# A minibinder for a lipocalin-like domain, one mutation set at a time

The target is a lipocalin-like domain-containing protein from an unclassified *Prevotella*.

Target sequence: MTIIQQLKSKFMDKRILLMVTAVAATLFSCGNKTERQAPKDSTNVVENVINKELTVFGMCGEASAMNTLQLITDSGDTLSLSVNEAKENNNVFGGYGIGDRMAVLLNDDKTEAKQVINETTLLGNWTMPDPFDGSSIVGMALKDGGIAESIDMANIVYKAWRITNGRLELTLMREGGSEEDEIEVYDIKKLDADSLVFGNDEDIFEYCRQK

Starting minibinder: MSRRERRRRRRRRRELERRFLEGLAKAREEYREALKRSSDKAEVRRRFRQQVRLLLRHYGGKDERRRFRQ

In silico complex, binder last:
């Protein structure tokens, strides 16, 4: 309450103000994915089309190569996708190996992957130092079947995860609050055997795989 | 939900808020000290901003998160 207002005024140091202003400017950030445009949604069946899942899920097939992902889709199609542009744009997250579970954004004619996310690489225990007590760790376990669990979190209880329109969706509940499920959606910024980084234009969270 | 459970939730929220404010105060102190001796002030500012975001995520309440998003 008063303390929040005090924090706001204490953050008005000229150089820190840029950081606070950037957070306060969420209306321009990619963090608000929808950017609201509410008028076109509630009155029209088109709302369902606008919210259509663009991600194509499947398995990495045996015909995959360094520059080509063979995606055996959940619908039963087999696609041969160039990953060259995705690699150049740093949009290949977690690589792709035969038998891996993949989440892919395609170009219009389904010949190229614009973004590749390896869901098999996402599985695991992801930890970081506790920001309050740096000698402790906190984190999340991402499990098969879209299950998520918290690792020593102070107030966050993770429940589920999935890829939605090429973004990481986390379902969680906060203890000491409403205790209703909340959904957070982030862009994956980095994913490999040891690192998971996700966030939006304002917030970046860096995790290491727990060994 | 029982009255006992509501009291436990309020106590938990107050404790989380206390940790957030304490962590923020420590981060601000460390930031000021680091500014005095660092030749790379932009990195010091970046680390401070990141620390504040982490504290908000893990300990920040609804009001704190709302204010920093504005």
């Amino acid at each position: 309450m008063t303390i929040i207002q005090q924090l706001k005024s204490k953050f008005m140091d000229k150089r820190i103000l840029l950081m606070v202003t950037a957070v306060a400017a969420t209306l321009f950030s990619c963090g608000n994915k929808t950017e609201r445009q509410a008028p076109k949604d509630s009155t029209n069946v088109v709302e369902n089309v606008i919210n259509k899942e663009l991600t194509v899920f499947g398995m990495c097939g045996e015909a995959s190569a360094m520059n080509t992902l063979q995606l055996i889709t959940d619908s039963g199609d087999t696609l041969s996708l160039s990953v060259n542009e995705a690699k150049e744009n740093n949009n290949v997250f977690g690589g792709y190996g035969i038998g891996d579970r993949m989440a892919v954004l395609l170009n219009d004619d389904k010949t190229e992957a614009k973004q590749v996310i390896n869901e098999t690489t996402l599985l695991g225990n992801w930890t970081m130092p506790d920001p309050f007590d740096g000698s402790s760790i906190v984190g999340m376990a991402l499990k098969d079947g879209g299950i998520a669990e918290s690792i020593d979190m102070a107030n966050i209880v993770y429940k589920a995860w999935r890829i939605t329109n090429g973004r990481l969706e986390l379902t969680l509940m906060r203890e000491g609050g409403s205790e209703e499920d909340e959904i957070e959606v982030y862009d994956i910024k980095k994913l490999d055997a040891d690192s998971l980084v996700f966030g939006n234009d304002e917030d970046i969270f860096e995790y290491c795989r727990q060994k | 939900m029982s009255r006992r459970e509501r009291r436990r939730r309020r106590r938990r929220r107050r404790e989380l808020e206390r940790r957030f404010l304490e962590g923020l105060a420590k981060a601000r102190e460390e930031y000021r000290e680091a500014l005095k001796r660092s030749s790379d002030k932009a990195e010091v500012r970046r680390r401070f901003r990141q620390q504040v975001r982490l504290l908000l995520r893990h300990y920040g309440g609804k009001d704190e998160r709302r204010r920093f998003r504005q």

Everything below, structures and outcomes alike, was computed rather than measured, so real binding could turn out differently.

## L21M + L55K

Both mutations went into the starting design. L21, on helix 1, had no lasting contact with the target. L55, on helix 2, lay against the target's P131 and F132.

This variant was predicted to bind worse than the starting design, which remained the best design so far. K55 still touched P131 and its side chain hydrogen-bonded to that residue's backbone, but contact with F132 was gone. Elsewhere, Q51 lost its hydrogen bond to the backbone of P131, and L54 lost its contact with M128. The likely reason is that a charged lysine suits this greasy spot less well than leucine. M21 touched nothing, just as L21 had.

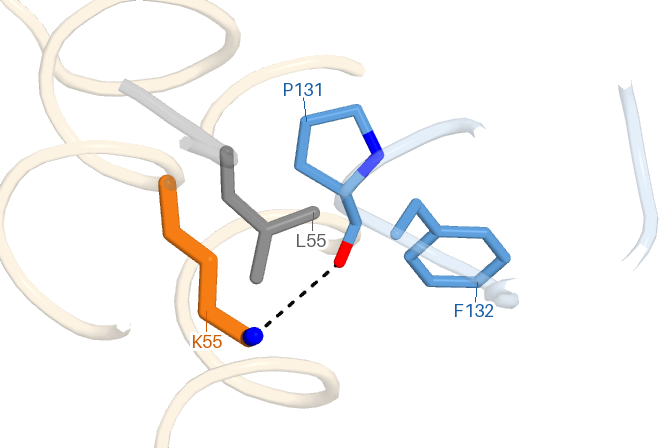
Close-up of L55K, with the old side chain in gray, the new one in orange and the target's P131 and F132 in blue. Each close-up shows one of several predicted models, with close polar atoms joined by dashes; the discussion ignores those that don't recur across predictions.

## R67E

R67 sits on helix 3 of the binder, where it only grazed the target's K8. The mutation to glutamate reversed its charge.

Predicted binding was unchanged, and the mutation was not kept. E67 made no lasting contact with the target. A side chain with so little to hold on to probably has little to lose, even when its charge flips.

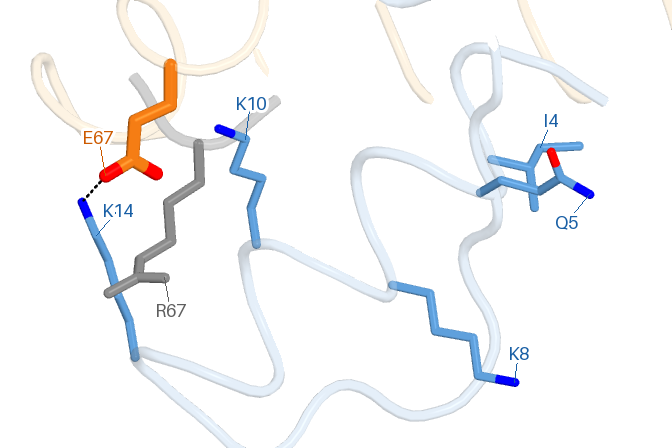
Close-up of R67E, with the target's I4, Q5, K8, K10 and K14.

## L21A + R45Q

These mutations again started from the original design. Neither L21 on helix 1 nor R45 on helix 2 had a lasting contact with the target.

The modelled interaction was neither stronger nor weaker, and the starting design stayed in place. A21 and Q45 made no lasting contacts either, which fits the lack of effect. The result also bears on the first variant: if position 21 tolerates alanine, L55K becomes the likelier source of that loss, though the two were never separated.

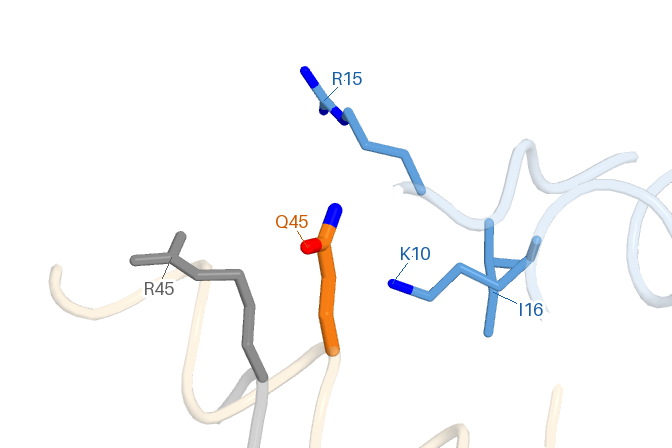
Close-up of R45Q, with the target's K10, R15 and I16.

## R9K + E22Q

Both residues are on helix 1. R9 lay along the target's E179 and formed a salt bridge with it. E22 rested against F132.

Predicted binding held level, so neither mutation was carried forward. K9 gave up the salt bridge and touched G176 instead, while Q22 kept its place against F132. The loss of the E179 pairing would be expected to cost something, but the contacts don't show what made up for it. At position 22, contact with F132 evidently doesn't depend on a negative charge.

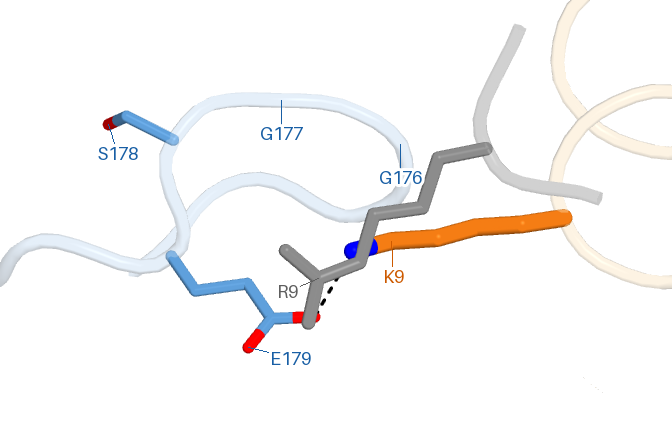
Close-up of R9K, with the target's G176, G177, S178 and E179.

## R12A + R13F + F48T + D63N

Two of these four mutations replaced arginines on helix 1 that faced the target. R12 formed a salt bridge with E175, and the side chain of R13 hydrogen-bonded to the backbone of G176. F48 on helix 2 and D63 on helix 3 had no lasting target contacts.

The variant was computed to be unfavorable next to the starting design, which was kept. The model could not place it reliably on the target, so there are no new contacts to read. Two polar links to the 175–176 loop were put at risk together, but nothing here shows which of the four mutations did the damage.

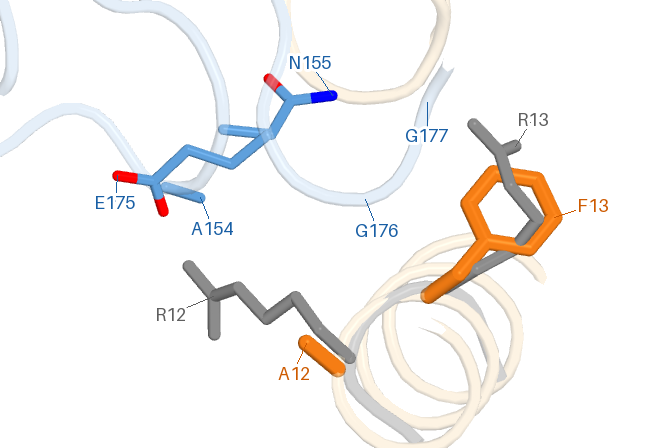
Close-up of R13F and R12A, with the variant laid onto the earlier design's pose, and the target's A154, N155, E175, G176 and G177.

## G23A + H58R + D63E + Q70R

H58, on helix 2, lay against the target's P131 and M153. G23 on helix 1 just brushed F132. D63 on helix 3 and Q70 in the tail had no lasting contact with the target.

Predicted binding was much weaker, and the starting design was retained. Once more the model gave no dependable placement, so the contacts cannot explain the drop. H58R may have contributed, since it puts a full positive charge beside the uncharged P131 and M153, but with four mutations made together that is only a suspicion.

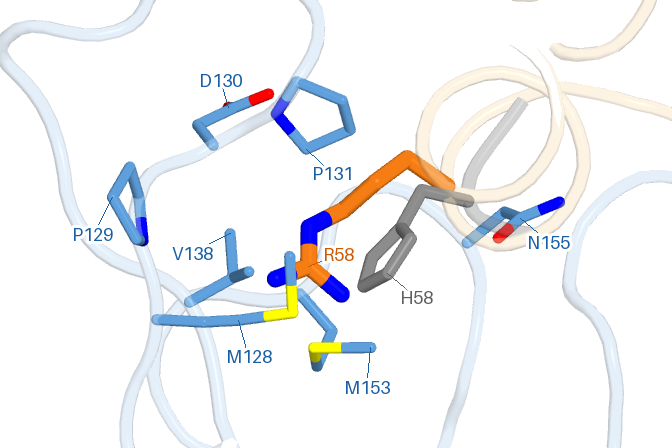
Close-up of H58R, with the variant laid onto the earlier design's pose, and the target's M128, P129, D130, P131, V138, M153 and N155.

## L24H

L24 is on helix 1 and had no lasting contact with the target. This single mutation exchanged a greasy side chain for a polar, aromatic one.

The variant was predicted to bind about as well as the starting design and was not adopted. H24 made no lasting contact either. The pose shifted a little, and the backbone of the binder's G60 picked up a hydrogen bond to N155, with no visible benefit. Position 24 appears to lie outside the working interface.

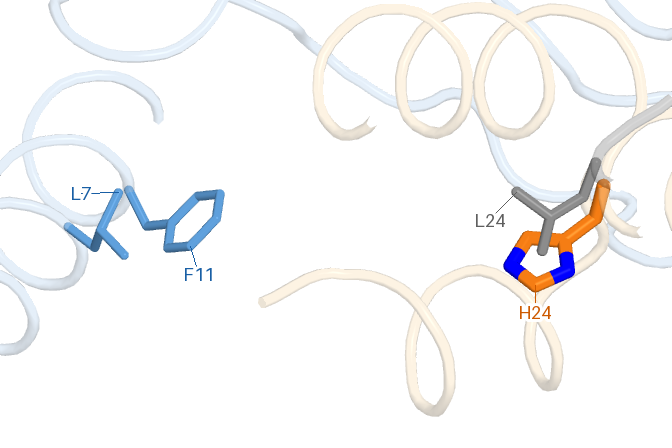
Close-up of L24H, with the target's L7 and F11.

## R45Q + Y59G

R45Q appeared again, this time beside a mutation at the end of helix 2. Y59 hydrogen-bonded to the target's D130 and lay against D130, F132 and A154.

Predicted binding was reduced, and the starting design stayed the best so far. G59 did no more than brush F132 and N155, and the hydrogen bond to D130 disappeared. E22 also lost its contact with F132. Since R45Q had already proved harmless in the company of L21A, the loss most likely comes from Y59G, which removes an entire aromatic side chain along with its polar group.

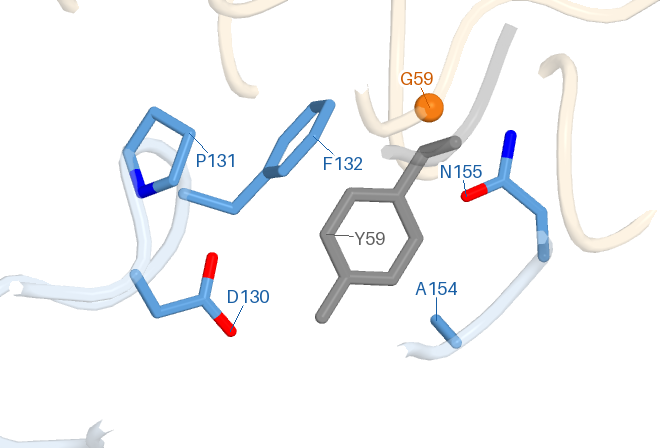
Close-up of Y59G, with the target's D130, P131, F132, A154 and N155.

## R69S

R69 is near the end of helix 3. In the starting design it had no lasting contact with the target, and serine made it shorter and uncharged.

Predicted binding was unchanged, so R69 remained. S69 touched nothing lasting either, which is reason enough for a flat result in this pose.

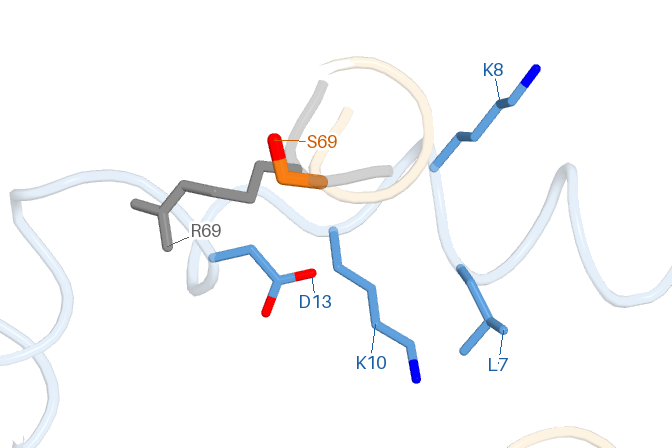
Close-up of R69S, with the old binder laid onto the new pose, and the target's L7, K8, K10 and D13.

## L55I

This variant returned to L55 on helix 2, the residue resting against the target's P131 and F132. Isoleucine is just as greasy as leucine and has the same number of atoms, but it branches closer to the backbone.

The swap was computed to be unfavorable and was dropped. I55 only skimmed P131 and no longer reached F132. Because this was a single mutation, the result belongs to position 55 alone. Greasiness is apparently not sufficient there, and the shape of leucine seems to matter too.

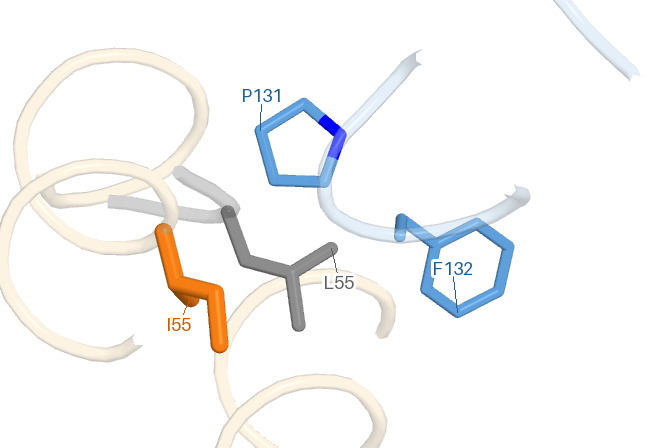
Close-up of L55I, with the target's P131 and F132.

## R12N + F48L

R12, on helix 1, held its salt bridge with the target's E175. F48, on helix 2, had no lasting target contact.

The modelled interaction stayed at the same strength, and neither mutation was kept. N12 lost E175 and found no lasting replacement, and R9 lost its contact with E179. On the other side of the ledger, L48 came to rest against the target's T26, while the binder's L21, A25 and R45 reached I16, M19 and C30. These new contacts may have offset the lost charge pairing, so the result doesn't show that R12 is dispensable in the original pose.

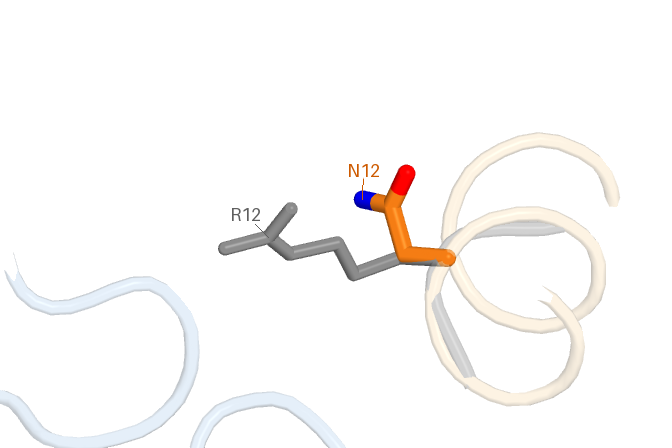
Close-up of R12N, with the old binder laid onto the new pose and no target residue close enough to be drawn.

## L54N + Y59E

Both residues are on helix 2 and both faced the target. L54 lay against M128, P131 and F205. Y59 hydrogen-bonded to D130 and also touched F132 and A154.

Predicted binding was much worse, and the starting design remained in place. The model gave no trustworthy pose, so the new contacts are unknown. Charge and polarity suggest a reason: Y59E brings a negative charge toward the negative D130, and L54N sets a polar group among greasy neighbors. How the loss divides between them is unresolved.

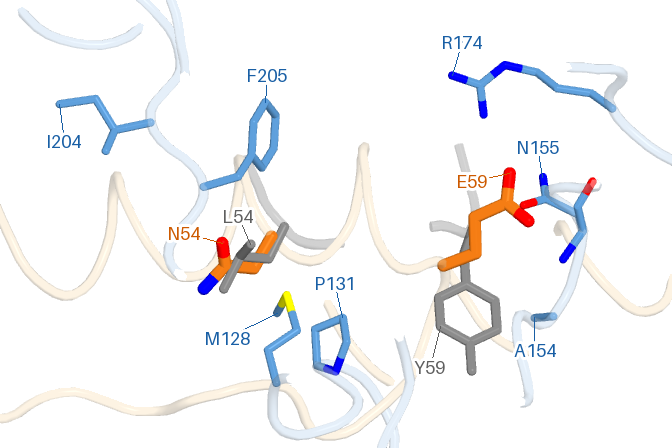
Close-up of Y59E and L54N, with the variant laid onto the earlier design's pose, and the target's M128, P131, A154, N155, R174, I204 and F205.

## R19M

R19 sits on helix 1, where it lay against the target's F132. This variant changed nothing else.

It was predicted to bind better than the starting design, and became the best design so far. M19 kept the contact with F132, and the pose settled differently around the charged loop. There R8 gained a salt bridge with E179, the side chain of R9 hydrogen-bonded to the backbone of S178, and R12 came up against G176. Methionine, greasy and uncharged, is probably a more natural partner for a phenylalanine than arginine is.

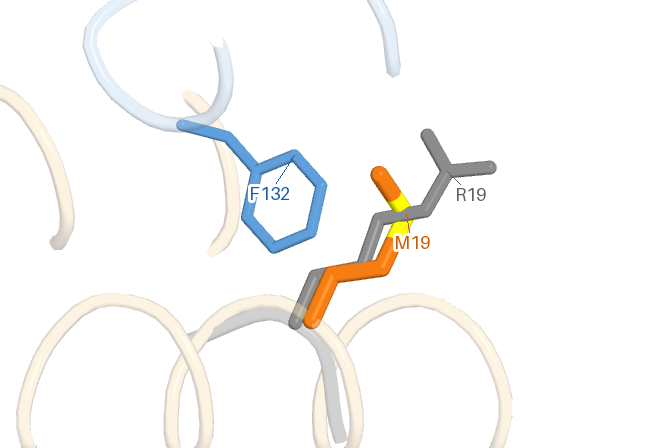
Close-up of R19M, with the old binder laid onto the new pose, and the target's F132.

## E5D + R8W + R49D + R57N

These mutations were added to the design carrying R19M. On helix 1, E5 sat uncomfortably near the target's E179, a like charge, and R8 formed a salt bridge with that same residue. On helix 2, R49 lay along K10, again like against like. R57 was the busiest: it touched I156 and F205, hydrogen-bonded to Y158 and Y186, and paired with E184, though it was also close to the positive R174.

Predicted binding was unchanged, and the R19M design was kept. N57 still touched F205 and hydrogen-bonded to R174, but lost I156, both tyrosines and E184. W8 merely grazed E175, while D5 and D49 made no lasting contact. Relief from the like-charge pairs may have balanced the lost contacts, though four mutations at once leave that open.

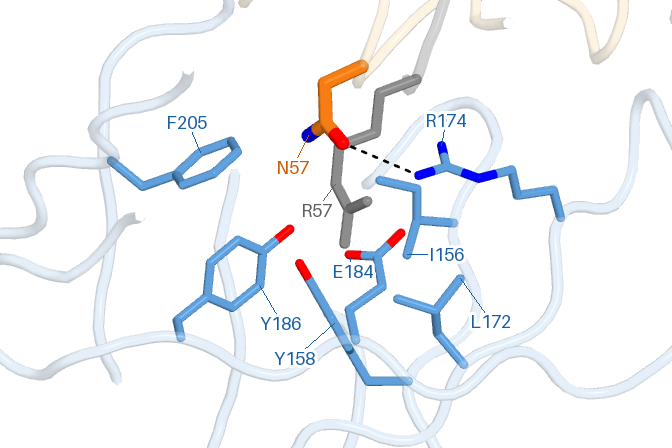
Close-up of R57N, with the target's I156, Y158, L172, R174, E184, Y186 and F205.

## R57K + F68I

R57 had the same rich surroundings as before. F68, on helix 3, touched the target's I3 and L7. Both mutations were made on the R19M design.

The variant was computed to be neither better nor worse, so it was set aside. K57 held on to I156, F205, Y186 and E184 and lost only Y158, while I68 shifted to L7 and F11. Keeping the charge and most of the contacts at 57 fits the flat result.

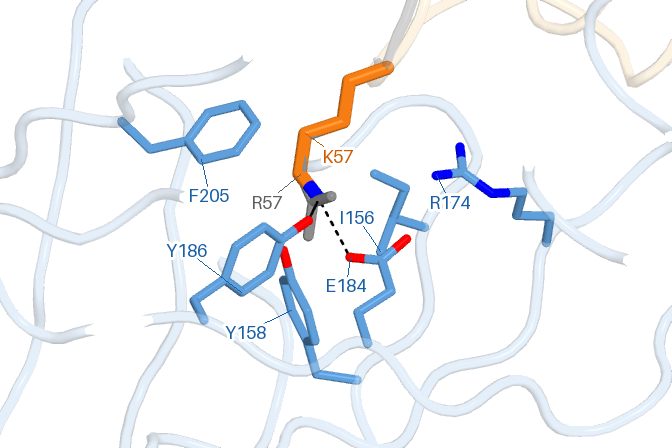
Close-up of R57K, with the old binder laid onto the new pose, and the target's I156, Y158, R174, E184, Y186 and F205.

## R53M + R57F

Here both arginines on helix 2 became greasy, still on the R19M background. R53 formed a salt bridge with the target's D203 and its side chain hydrogen-bonded to the backbone of E202. R57 had the contacts described above.

Predicted binding was improved, and both mutations were carried forward with R19M. M53 lay against D203 and I204. F57 kept I156 and F205, and its backbone kept a hydrogen bond to R174, but the links to the tyrosines and E184 were gone. R69, idle until now, formed a salt bridge with D203. The gain probably reflects a better match to the greasy I156, F205 and I204, which neither N57 nor K57 offered to the same degree. The two mutations were not tested apart.

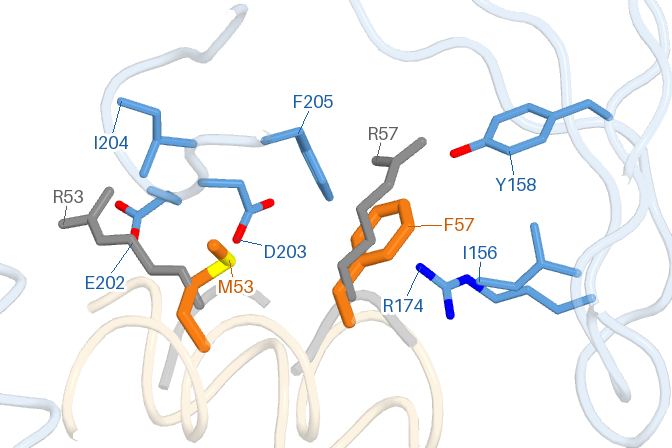
Close-up of R57F and R53M, with the target's I156, Y158, R174, E202, D203, I204 and F205.

## F68Y

In the new best design, F68 on helix 3 no longer had a lasting target contact. The mutation added a hydroxyl group to its ring.

Predicted binding was unchanged, and F68 stayed for the time being. Y68 did settle against the target's I4, L7 and K8, and the side chain of R9 gained a hydrogen bond to the backbone of G177. The contacts don't explain why these additions brought no gain.

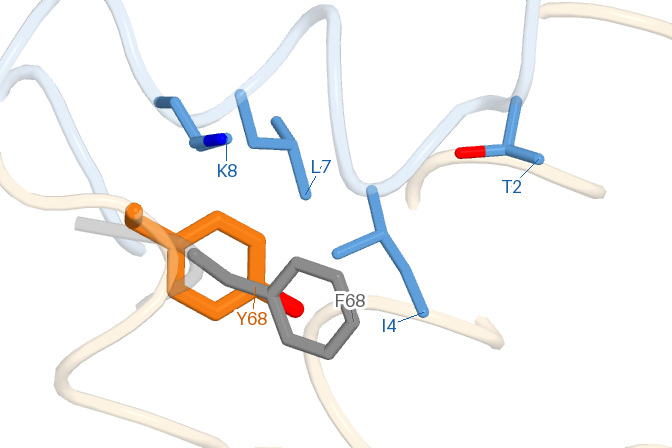
Close-up of F68Y, with the target's T2, I4, L7 and K8.

## R18A + Q50H + H58F + F68Y

These four mutations were made on the design carrying R19M, R53M and R57F. R18 on helix 1 and F68 on helix 3 had no lasting target contacts. On helix 2, the side chain of Q50 hydrogen-bonded to the backbone of I204. H58 lay against M128, P131 and M153, and its backbone hydrogen-bonded to N155.

This variant was predicted to bind better, and all four mutations were kept. F58 held M128, P131 and M153 and added I156 and F205, at the price of the N155 hydrogen bond. H50 kept its link to I204 and also touched E206. A18 and Y68 had no lasting contacts, and F68Y alone had just proved neutral. H58F is therefore a plausible main contributor, as a greasy ring among greasy neighbors, but Q50H could share the credit.

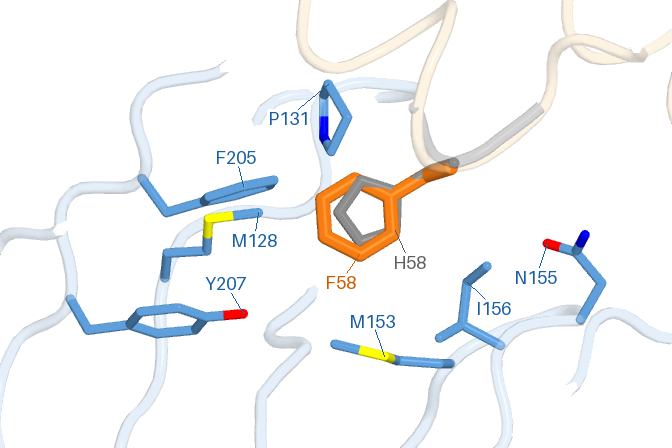
Close-up of H58F, with the target's M128, P131, M153, N155, I156, F205 and Y207.

## The final design

The last variant is the overall best. It carries R18A, R19M, Q50H, R53M, R57F, H58F and F68Y, and its predicted binding is much stronger than that of the starting design.

Final design: MSRRERRRRRRRRRELEAMFLEGLAKAREEYREALKRSSDKAEVRRRFRHQVMLLLFFYGGKDERRRYRQ

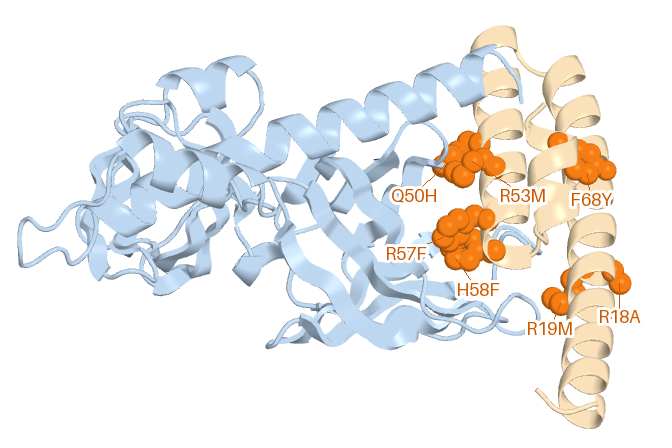
The whole final complex, with the target in pale blue, the binder in pale orange and the side chains that differ from the start as orange spheres.

## What this target wants from a binder

The predictions favor a greasy face on helix 2, set against the target's M128, P131, M153, I156 and F205. L54, L55, F57 and F58 fill it, with M53 beside them at D203 and I204. Position 55 is the most clearly defined: leucine did better than isoleucine on its own, and the variant with lysine there also lost ground. Phenylalanine at 57 and 58 and methionine at 53 arrived only in successful combinations, so their separate shares are unknown. Asparagine and lysine at 57 were merely tolerated.

Position 59 favors tyrosine, which offers a ring to F132 and a hydrogen bond to D130. Both variants that replaced it did worse, though each carried another mutation. On helix 1, position 19 favors an uncharged, greasy side chain against F132, and here methionine earned its credit alone.

The acidic loop around E175 and E179 is matched by arginines at 8, 9 and 12. This is sensible charge pairing, yet changes at each of these positions were sometimes absorbed without loss, so no single arginine looks essential. R69 now pairs with E202 and D203; serine was harmless there only before that contact existed.

The things to avoid are charge or a poorly fitting shape at 55, and loss of the ring at 59, above all to a negative charge near D130. Polar or charged residues at 54 and 58 are also suspect, though they were tested only in mixed company. Positions 21, 24, 45 and 67 had little predicted influence, and are better places to adjust other properties than to look for affinity.